User: Which surface of the YdhG-like domain-containing protein does this nanobody cover?
The bacterial target: MTSPAHQAIIDKIDPQKRQEIQQLHDLITSIVPDWEQWETKGIMGWGRYSYQGSSKACSGEWFHIGLSANKTGLSVYIIPSDENGMLPEQAKDKLGVASIGKSCIRTKSITKLNLPELEKLLKQAKSIIDS
The starting nanobody: QVQLQESGGGLVEAGGSLRLSCLGSGLISLFSSVGWFRQAPGKEREFVASINIDDGTTNYADSVKGRFTISRDNAKNTVYLQMSSLKPEDTAVYYCAGFRGPFYSVWGQGTQVTVSS

Folding the sequences together gives this model.
Amino acid sequence: MTSPAHQAIIDKIDPQKRQEIQQLHDLITSIVPDWEQWETKGIMGWGRYSYQGSSKACSGEWFHIGLSANKTGLSVYIIPSDENGMLPEQAKDKLGVASIGKSCIRTKSITKLNLPELEKLLKQAKSIIDS
Amino acid sequence: QVQLQESGGGLVEAGGSLRLSCLGSGLISLFSSVGWFRQAPGKEREFVASINIDDGTTNYADSVKGRFTISRDNAKNTVYLQMSSLKPEDTAVYYCAGFRGPFYSVWGQGTQVTVSS
Repeated sequence: MTSPAHQAIIDKIDPQKRQEIQQLHDLITSIVPDWEQWETKGIMGWGRYSYQGSSKACSGEWFHIGLSANKTGLSVYIIPSDENGMLPEQAKDKLGVASIGKSCIRTKSITKLNLPELEKLLKQAKSIIDS
Repeated sequence: QVQLQESGGGLVEAGGSLRLSCLGSGLISLFSSVGWFRQAPGKEREFVASINIDDGTTNYADSVKGRFTISRDNAKNTVYLQMSSLKPEDTAVYYCAGFRGPFYSVWGQGTQVTVSS
């Protein structure tokens, strides 16, 4: 199910990328169907939590899983970590053709991703948060 | 990637005023908030003021409330710190920093503010 907040973002995405974004959206939603769908900074988020960093400037709300697109590509964000750190970083050699940050997976197309590995990471994130 | 650069520091007499600027190279609207921090010699860096980039909500350290004002101009990718009634204990290197969620931050190189008695 796509929330109005997510649908509004999808409708603004370049038509050339919209089908791939919808496929990723469907995958994420199938894994975390009960997590809140909301939006911040143009990123479609699943899950909402409050954070407070080392100073008052670093507090707010954030998502556990995020999805966004721009003209150069697609970004999947996976925030939950385990005892070894951030999940995308740990899988950087297994995710296919992607630029991997600590919590972010960037690619030009989902056809370049190892989708089974991405699905594994999303399920790990669900397990960490829902347990 | 947004870079931040401070300017406007200098030497000022106690009771005086300075305006600091924090210029972003582009995408400052991607930050959730921008803040000013300061570090005096031999001390830990401390929070001074922050502004939420979207709604303009501000926060201040107790030591600067009523004397400092933070503001933003998103079109110019700039955040300002207006400092008034300056005291010698305000002497520090002032840093601006942008924050996006719990783990992402960008810090400027700092600008020296020196308040003489």

Model: It covers the target's Lys41, a loop carrying Ser55, Ala57 and Cys58, the strand residues Tyr51 and Trp62, and the hydrophobic Ile79 and Met86. Every structure and binding outcome here is computed, with no assay behind it. Numbering is sequential along each chain, not by an antibody scheme.

User: With the starting nanobody as the baseline, what happens to binding in the S29E variant?

Model: It likely drops sharply. In CDR1, Ser29 hydrogen-bonds through its backbone to the target's Lys41. Glutamate keeps that backbone, yet the variant has no reliable pose, so the contacts leave the loss unexplained.

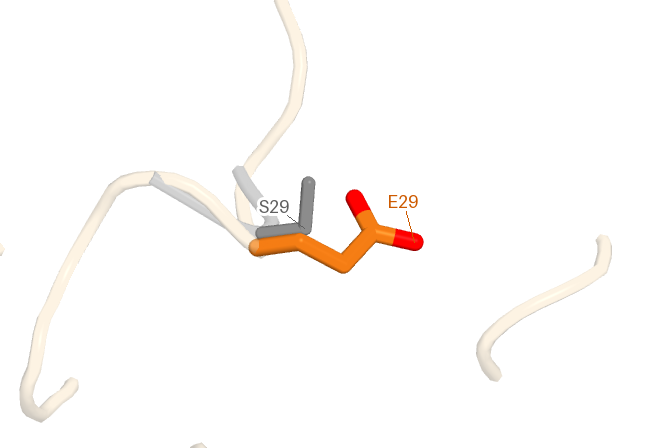
S29E overlaid on the baseline pose, old side chain gray and new orange, with no target residue (blue in these close-ups) near enough to draw. These views use one predicted model apiece and draw its polar contacts as dashes; the text goes by what most predictions agree on, which may be fewer bonds.

User: Does combining D54W and P102F weaken or strengthen the binder's grip?

Model: It is predicted to weaken it greatly, leaving no dependable pose. Asp54 in CDR2 forms a salt bridge with the target's Lys41, and Pro102 in CDR3 rests against the target's Tyr51 and Trp62. Lost charge or added bulk could be responsible.

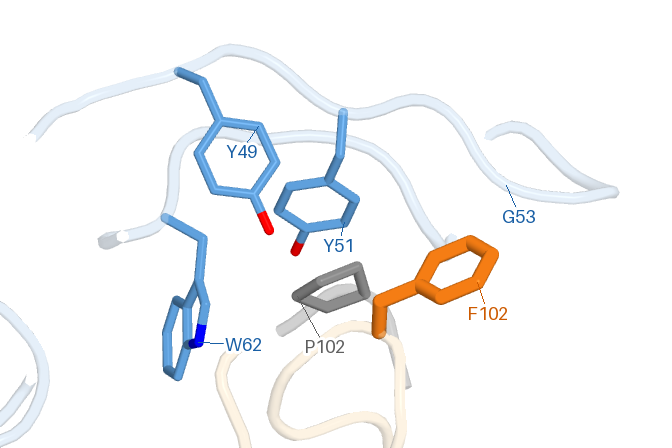
P102F overlaid on the baseline pose, with target Tyr49, Tyr51, Gly53 and Trp62.

User: Does the S33W variant bind more tightly than the baseline?

Model: Yes, more tightly in the prediction, and it becomes the baseline. Ser33 in CDR1 hydrogen-bonds to the target's Ala57 backbone. Tryptophan instead lies against the target's Cys58 and bonds to its Ser59 backbone, plausibly helped by offering both a broad ring and an NH donor. The binder's Ser50 and Asn59 now hydrogen-bond to the Ala57 backbone, and Asn59 replaces Ser50 in packing there.

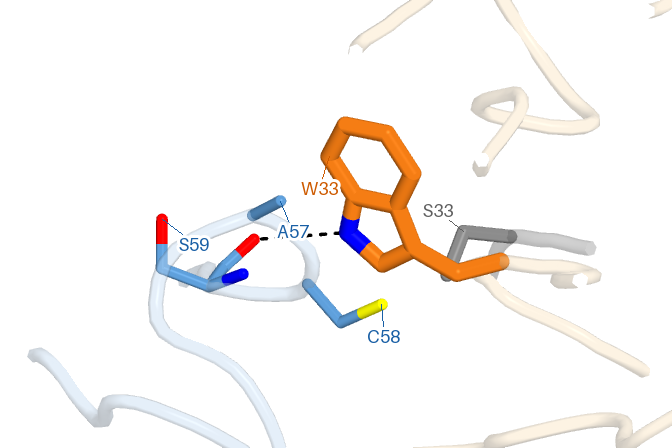
S33W with target Ala57, Cys58 and Ser59.

User: Does D54Q together with R100W disrupt association with the target?

Model: Yes, modelled association is severely disrupted, with no convincing pose. Glutamine removes the charge that pairs with the target's Lys41, while tryptophan replaces CDR3's flexible Arg100, which lies against the target's Trp62. This variant cannot separate their effects.

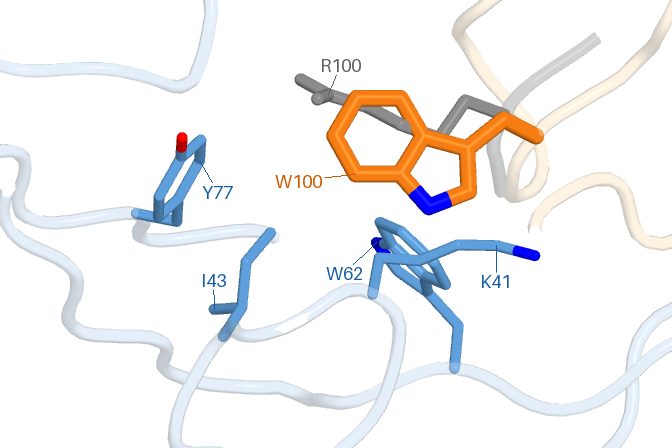
R100W with target Lys41, Ile43, Trp62 and Tyr77.

User: What happens to binding with S50N and F99Y?

Model: It likely falls steeply, and no trustworthy pose emerges. Ser50 in CDR2 bonds to the target's Ala57 backbone, and Phe99 in CDR3 touches the target's Ser54 and Cys58. Both replacements are larger, so either might crowd that loop.

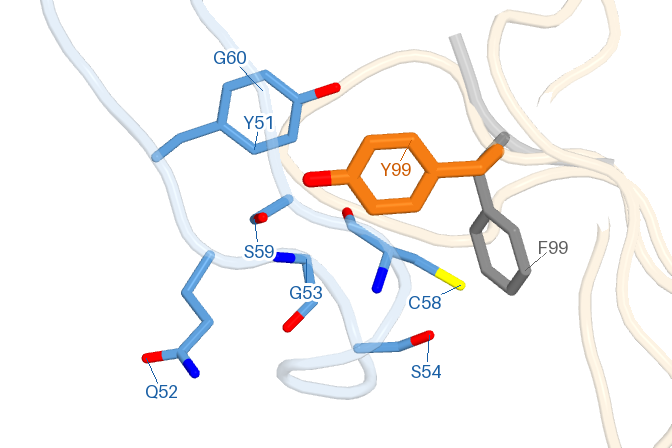
F99Y overlaid on the baseline pose, with the target stretches Tyr51 to Ser54 and Cys58 to Gly60.

User: Does R100F weaken or strengthen the grip?

Model: Neither, the predicted grip is essentially unchanged. Phenylalanine keeps arginine's contact with the target's Trp62 and also reaches its Ile43. The ring suits those hydrophobic neighbors, but brings no clear gain, so the baseline keeps Arg100.

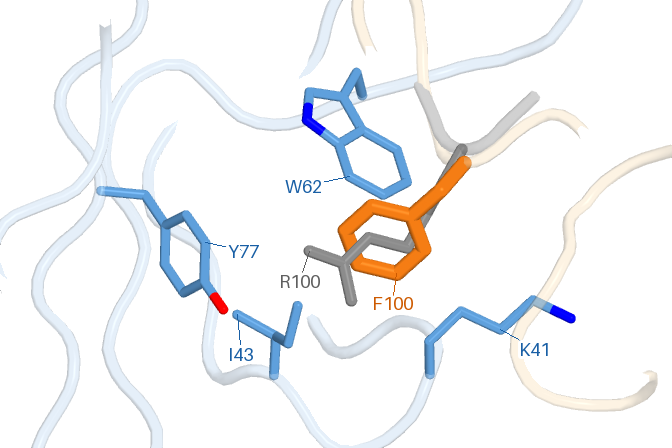
R100F with target Lys41, Ile43, Trp62 and Tyr77.

User: Does the W33T variant bind more tightly than the baseline?

Model: No, it is expected to bind less tightly. Threonine gives up tryptophan's contacts with the target's Cys58 and Ser59, instead touching Ala57 and bonding to its backbone. The binder's Ser50 and Asn59 lose their bonds there, suggesting that a small residue supports this network poorly.

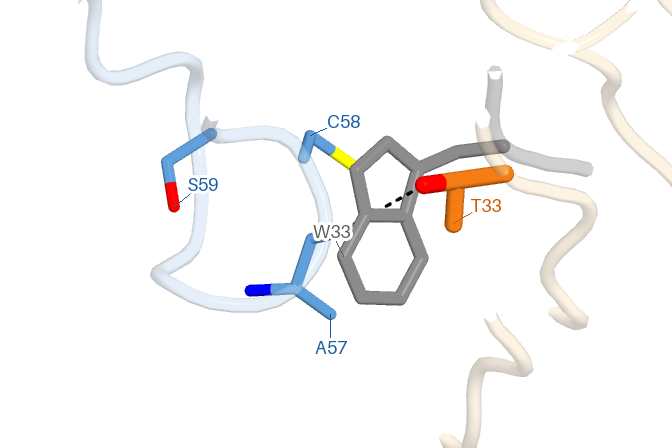
W33T with target Ala57, Cys58 and Ser59.

User: Does S32N disrupt association?

Model: No, computed association is about the same, and the baseline stands. Ser32 in CDR1 only grazes the target's Lys41, Tyr51 and Trp62. Asparagine also brushes Thr40, but makes no firm contact.

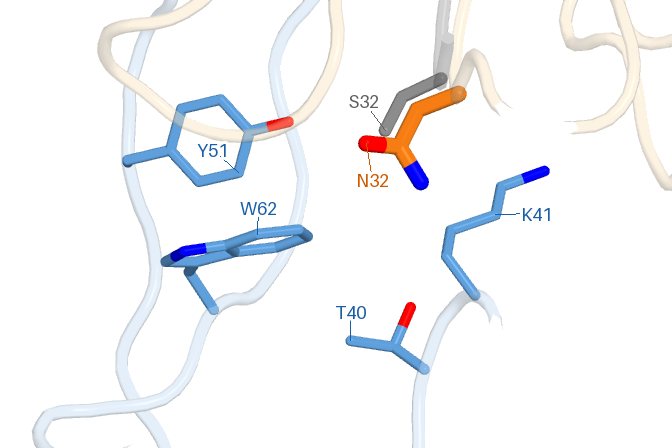
S32N with target Thr40, Lys41, Tyr51 and Trp62.

User: What happens to binding in the W33M variant?

Model: It likely goes down a long way. Methionine merely skims the target's Ala57, abandoning Cys58 and Ser59, and the binder's Asn59 loses its hold on Ala57. Hydrophobicity alone seems insufficient: methionine lacks both the ring and a side-chain hydrogen-bond donor.

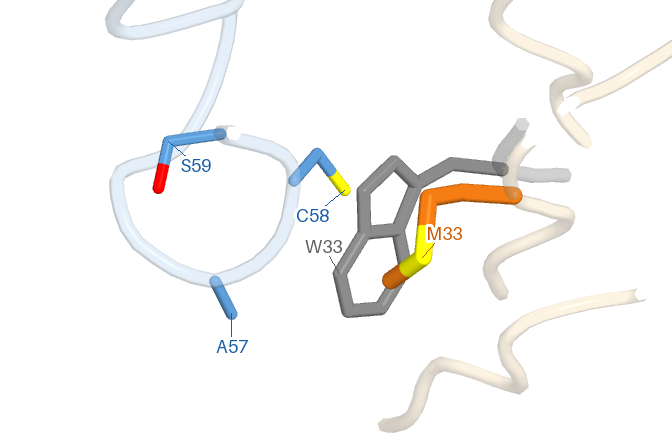
W33M with target Ala57, Cys58 and Ser59.

User: Does the binder's N59Q mutation weaken or strengthen its grip?

Model: It weakens it, according to the prediction. The longer amide in CDR2 still touches the target's Ala57 but loses the bond to its backbone, as does the binder's Ser50. Trp33 gains packing and a hydrogen bond there, apparently without compensating.

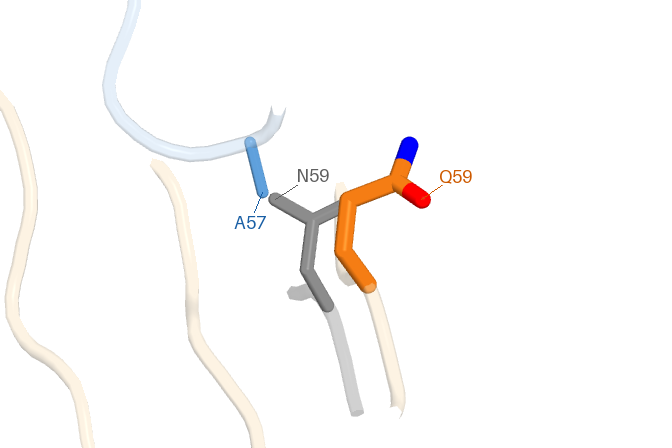
N59Q with target Ala57.

User: Does the P102Y variant bind more tightly than the baseline?

Model: No, far less tightly by prediction, with no credible pose. Proline's compact ring sits against the target's Tyr51 and Trp62 and constrains CDR3. Tyrosine may be too bulky or release that constraint, which could also apply to the earlier phenylalanine.

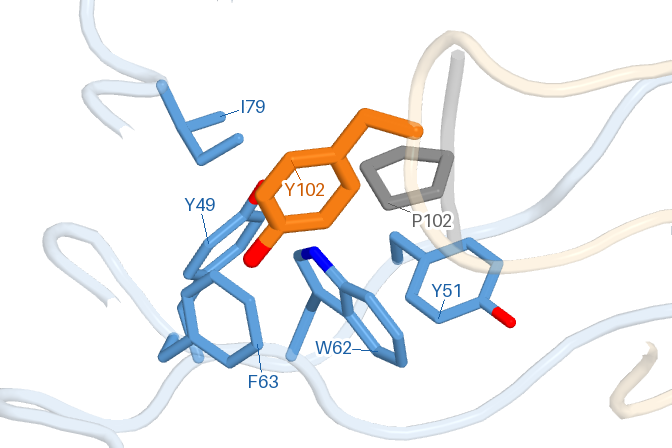
P102Y overlaid on the baseline pose, with target Tyr49, Tyr51, Trp62, Phe63 and Ile79.

User: Does pairing S32N with R100F disrupt association?

Model: No, predicted association is promoted, and both mutations enter the baseline. Asn32 again only brushes the target, while Phe100 now packs against the target's Lys41 as well as Ile43 and Trp62. Neither mutation helps alone, so the gain seems to need both, perhaps because Asn32 subtly changes how the ring sits.

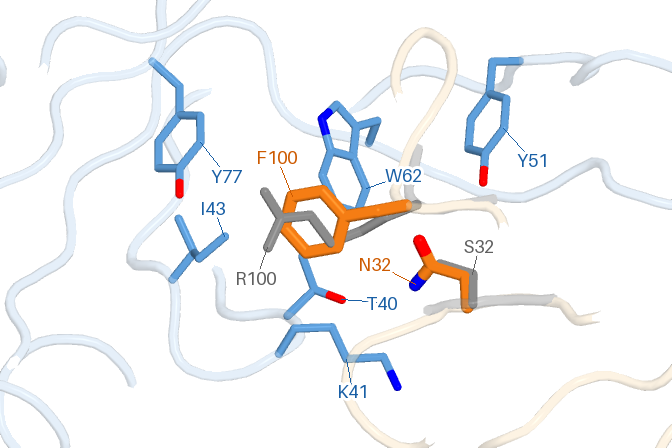
R100F and S32N with target Thr40, Lys41, Ile43, Tyr51, Trp62 and Tyr77.

User: What happens to binding in the F100Y variant?

Model: It likely goes down. Tyrosine keeps contact with the target's Lys41 and Trp62 but loses Ile43. Its polar hydroxyl may be a poor match for that hydrophobic spot.

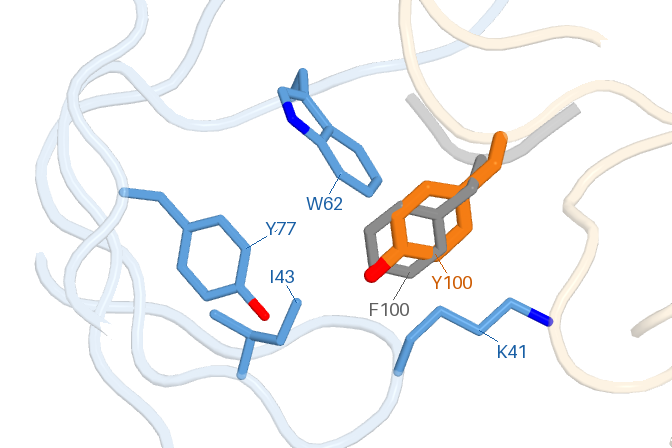
F100Y with target Lys41, Ile43, Trp62 and Tyr77.

User: Does L30R weaken or strengthen the grip?

Model: Neither, the modelled grip hardly changes, and Leu30 stays. Leucine and arginine at this CDR1 position both just graze the target's Lys41, so the side chain probably matters little.

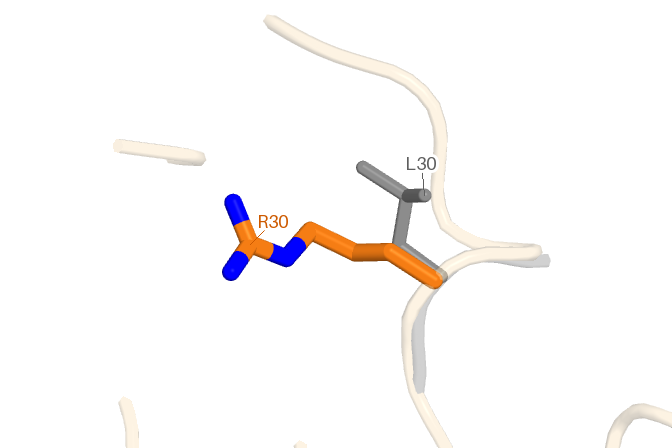
L30R, with no target residue near enough to draw.

User: Does the D54Q variant bind more tightly than the baseline?

Model: No, it is predicted to bind much less tightly and has no reliable pose. Neutral glutamine can hydrogen-bond but cannot replace the salt bridge to the target's Lys41. That loss could also explain both earlier double mutants that remove the binder's Asp54.

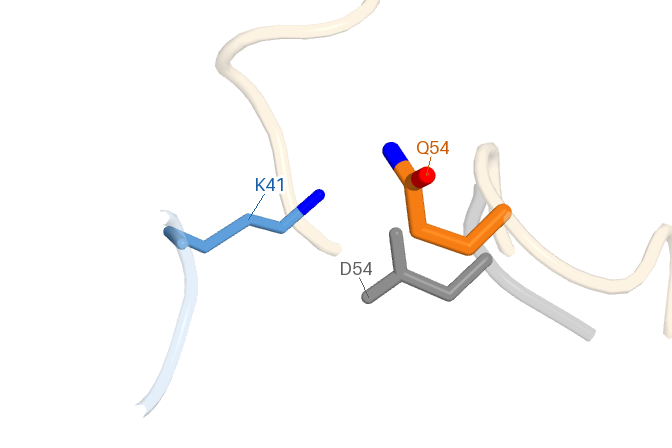
D54Q with target Lys41.

User: Does the binder's N59W mutation disrupt association?

Model: Yes, computed association is weakened. Tryptophan spreads over the target's Lys56 and Ala57 but loses the hydrogen bond to the Ala57 backbone. As with glutamine, packing seems a poor substitute for asparagine's short polar reach.

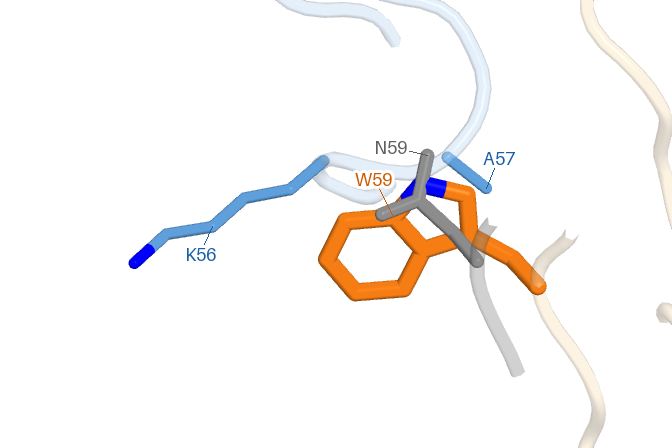
N59W with target Lys56 and Ala57.

User: What happens to binding with S29Y and G101Y?

Model: It likely drops sharply, with no dependable pose. Ser29 supplies a backbone bond to the target's Lys41, and Gly101 in CDR3 lightly touches the target's Tyr51 and Trp62. Large rings could distort either binder loop, so neither mutation can be singled out.

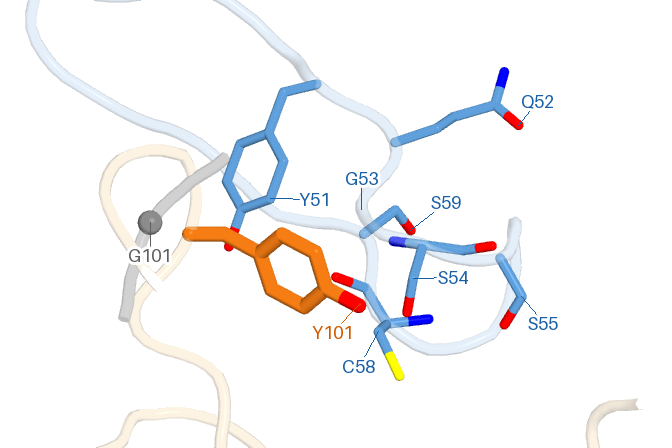
G101Y overlaid on the baseline pose, with target Tyr51 to Ser55, Cys58 and Ser59.

User: Does F99S weaken or strengthen the grip?

Model: It strengthens the predicted grip and joins the baseline. Serine gives up phenylalanine's packing on the target's Ser54 and Cys58 and makes no lasting contact itself. However, the binder's Gly101 backbone now bonds to the target's Tyr51, and the binder's Tyr104 to the Ala57 backbone. The binder's Asn59 leaves Ala57 to bond with the target's Lys56 backbone, while Phe100 loses contact with Lys41. Removing the ring may let CDR3 settle more favorably.

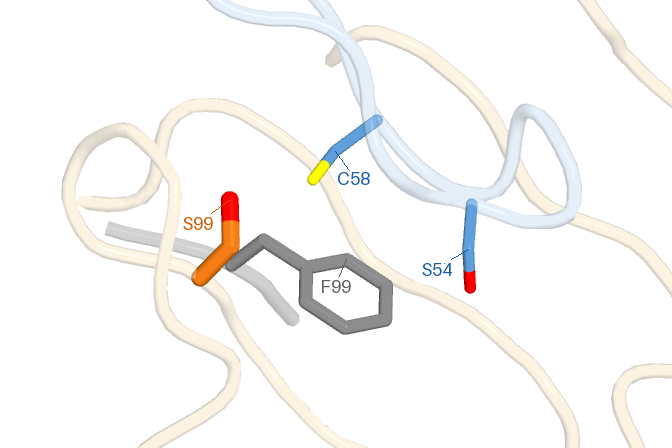
F99S with target Ser54 and Cys58.

User: Which design is best overall?

Model: The one carrying S32N, S33W, F99S and R100F. It has a confidently modelled interface and is predicted to bind far better than the starting nanobody.
Its sequence: QVQLQESGGGLVEAGGSLRLSCLGSGLISLFNWVGWFRQAPGKEREFVASINIDDGTTNYADSVKGRFTISRDNAKNTVYLQMSSLKPEDTAVYYCAGSFGPFYSVWGQGTQVTVSS

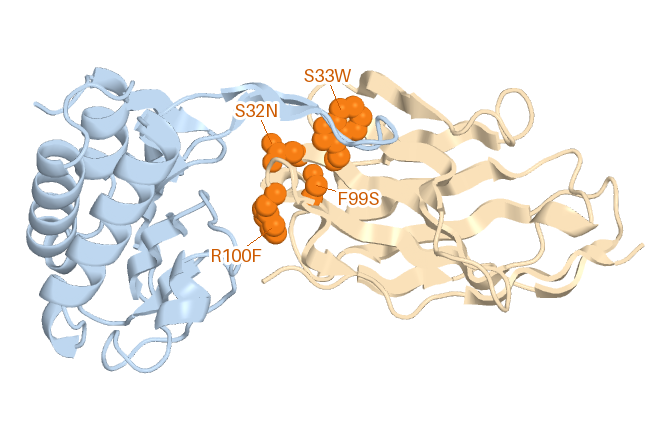
The final complex, target pale blue and binder pale orange, with side chains changed from the start as orange spheres.

User: What does this target want from a binder?

Model: The predictions favor a negative charge facing the target's Lys41, supplied by the binder's Asp54 and supported by backbone bonds from Ser29 and Phe31.

Along the target's Ser55 to Ser59 stretch, they favor packing combined with hydrogen bonds to the backbone. The binder's Trp33 provides a broad ring with a donor, its Ser50 and Asn59 provide short polar groups, and its Tyr104 both bonds and packs. Framework Phe47 adds packing, while position 99 does better with a small serine than with phenylalanine.

Near the target's Tyr51 and Trp62, they favor the binder's compact Gly101 and Pro102, plus nonpolar Phe100 paired with Asn32. The binder's Phe103 covers the target's Ile79 and Met86, although no variant probes it.

On the binder, the predictions argue against neutralizing Asp54, replacing Trp33 with threonine or methionine, enlarging Asn59, or placing glutamate at 29 or tyrosine at 100 or 102.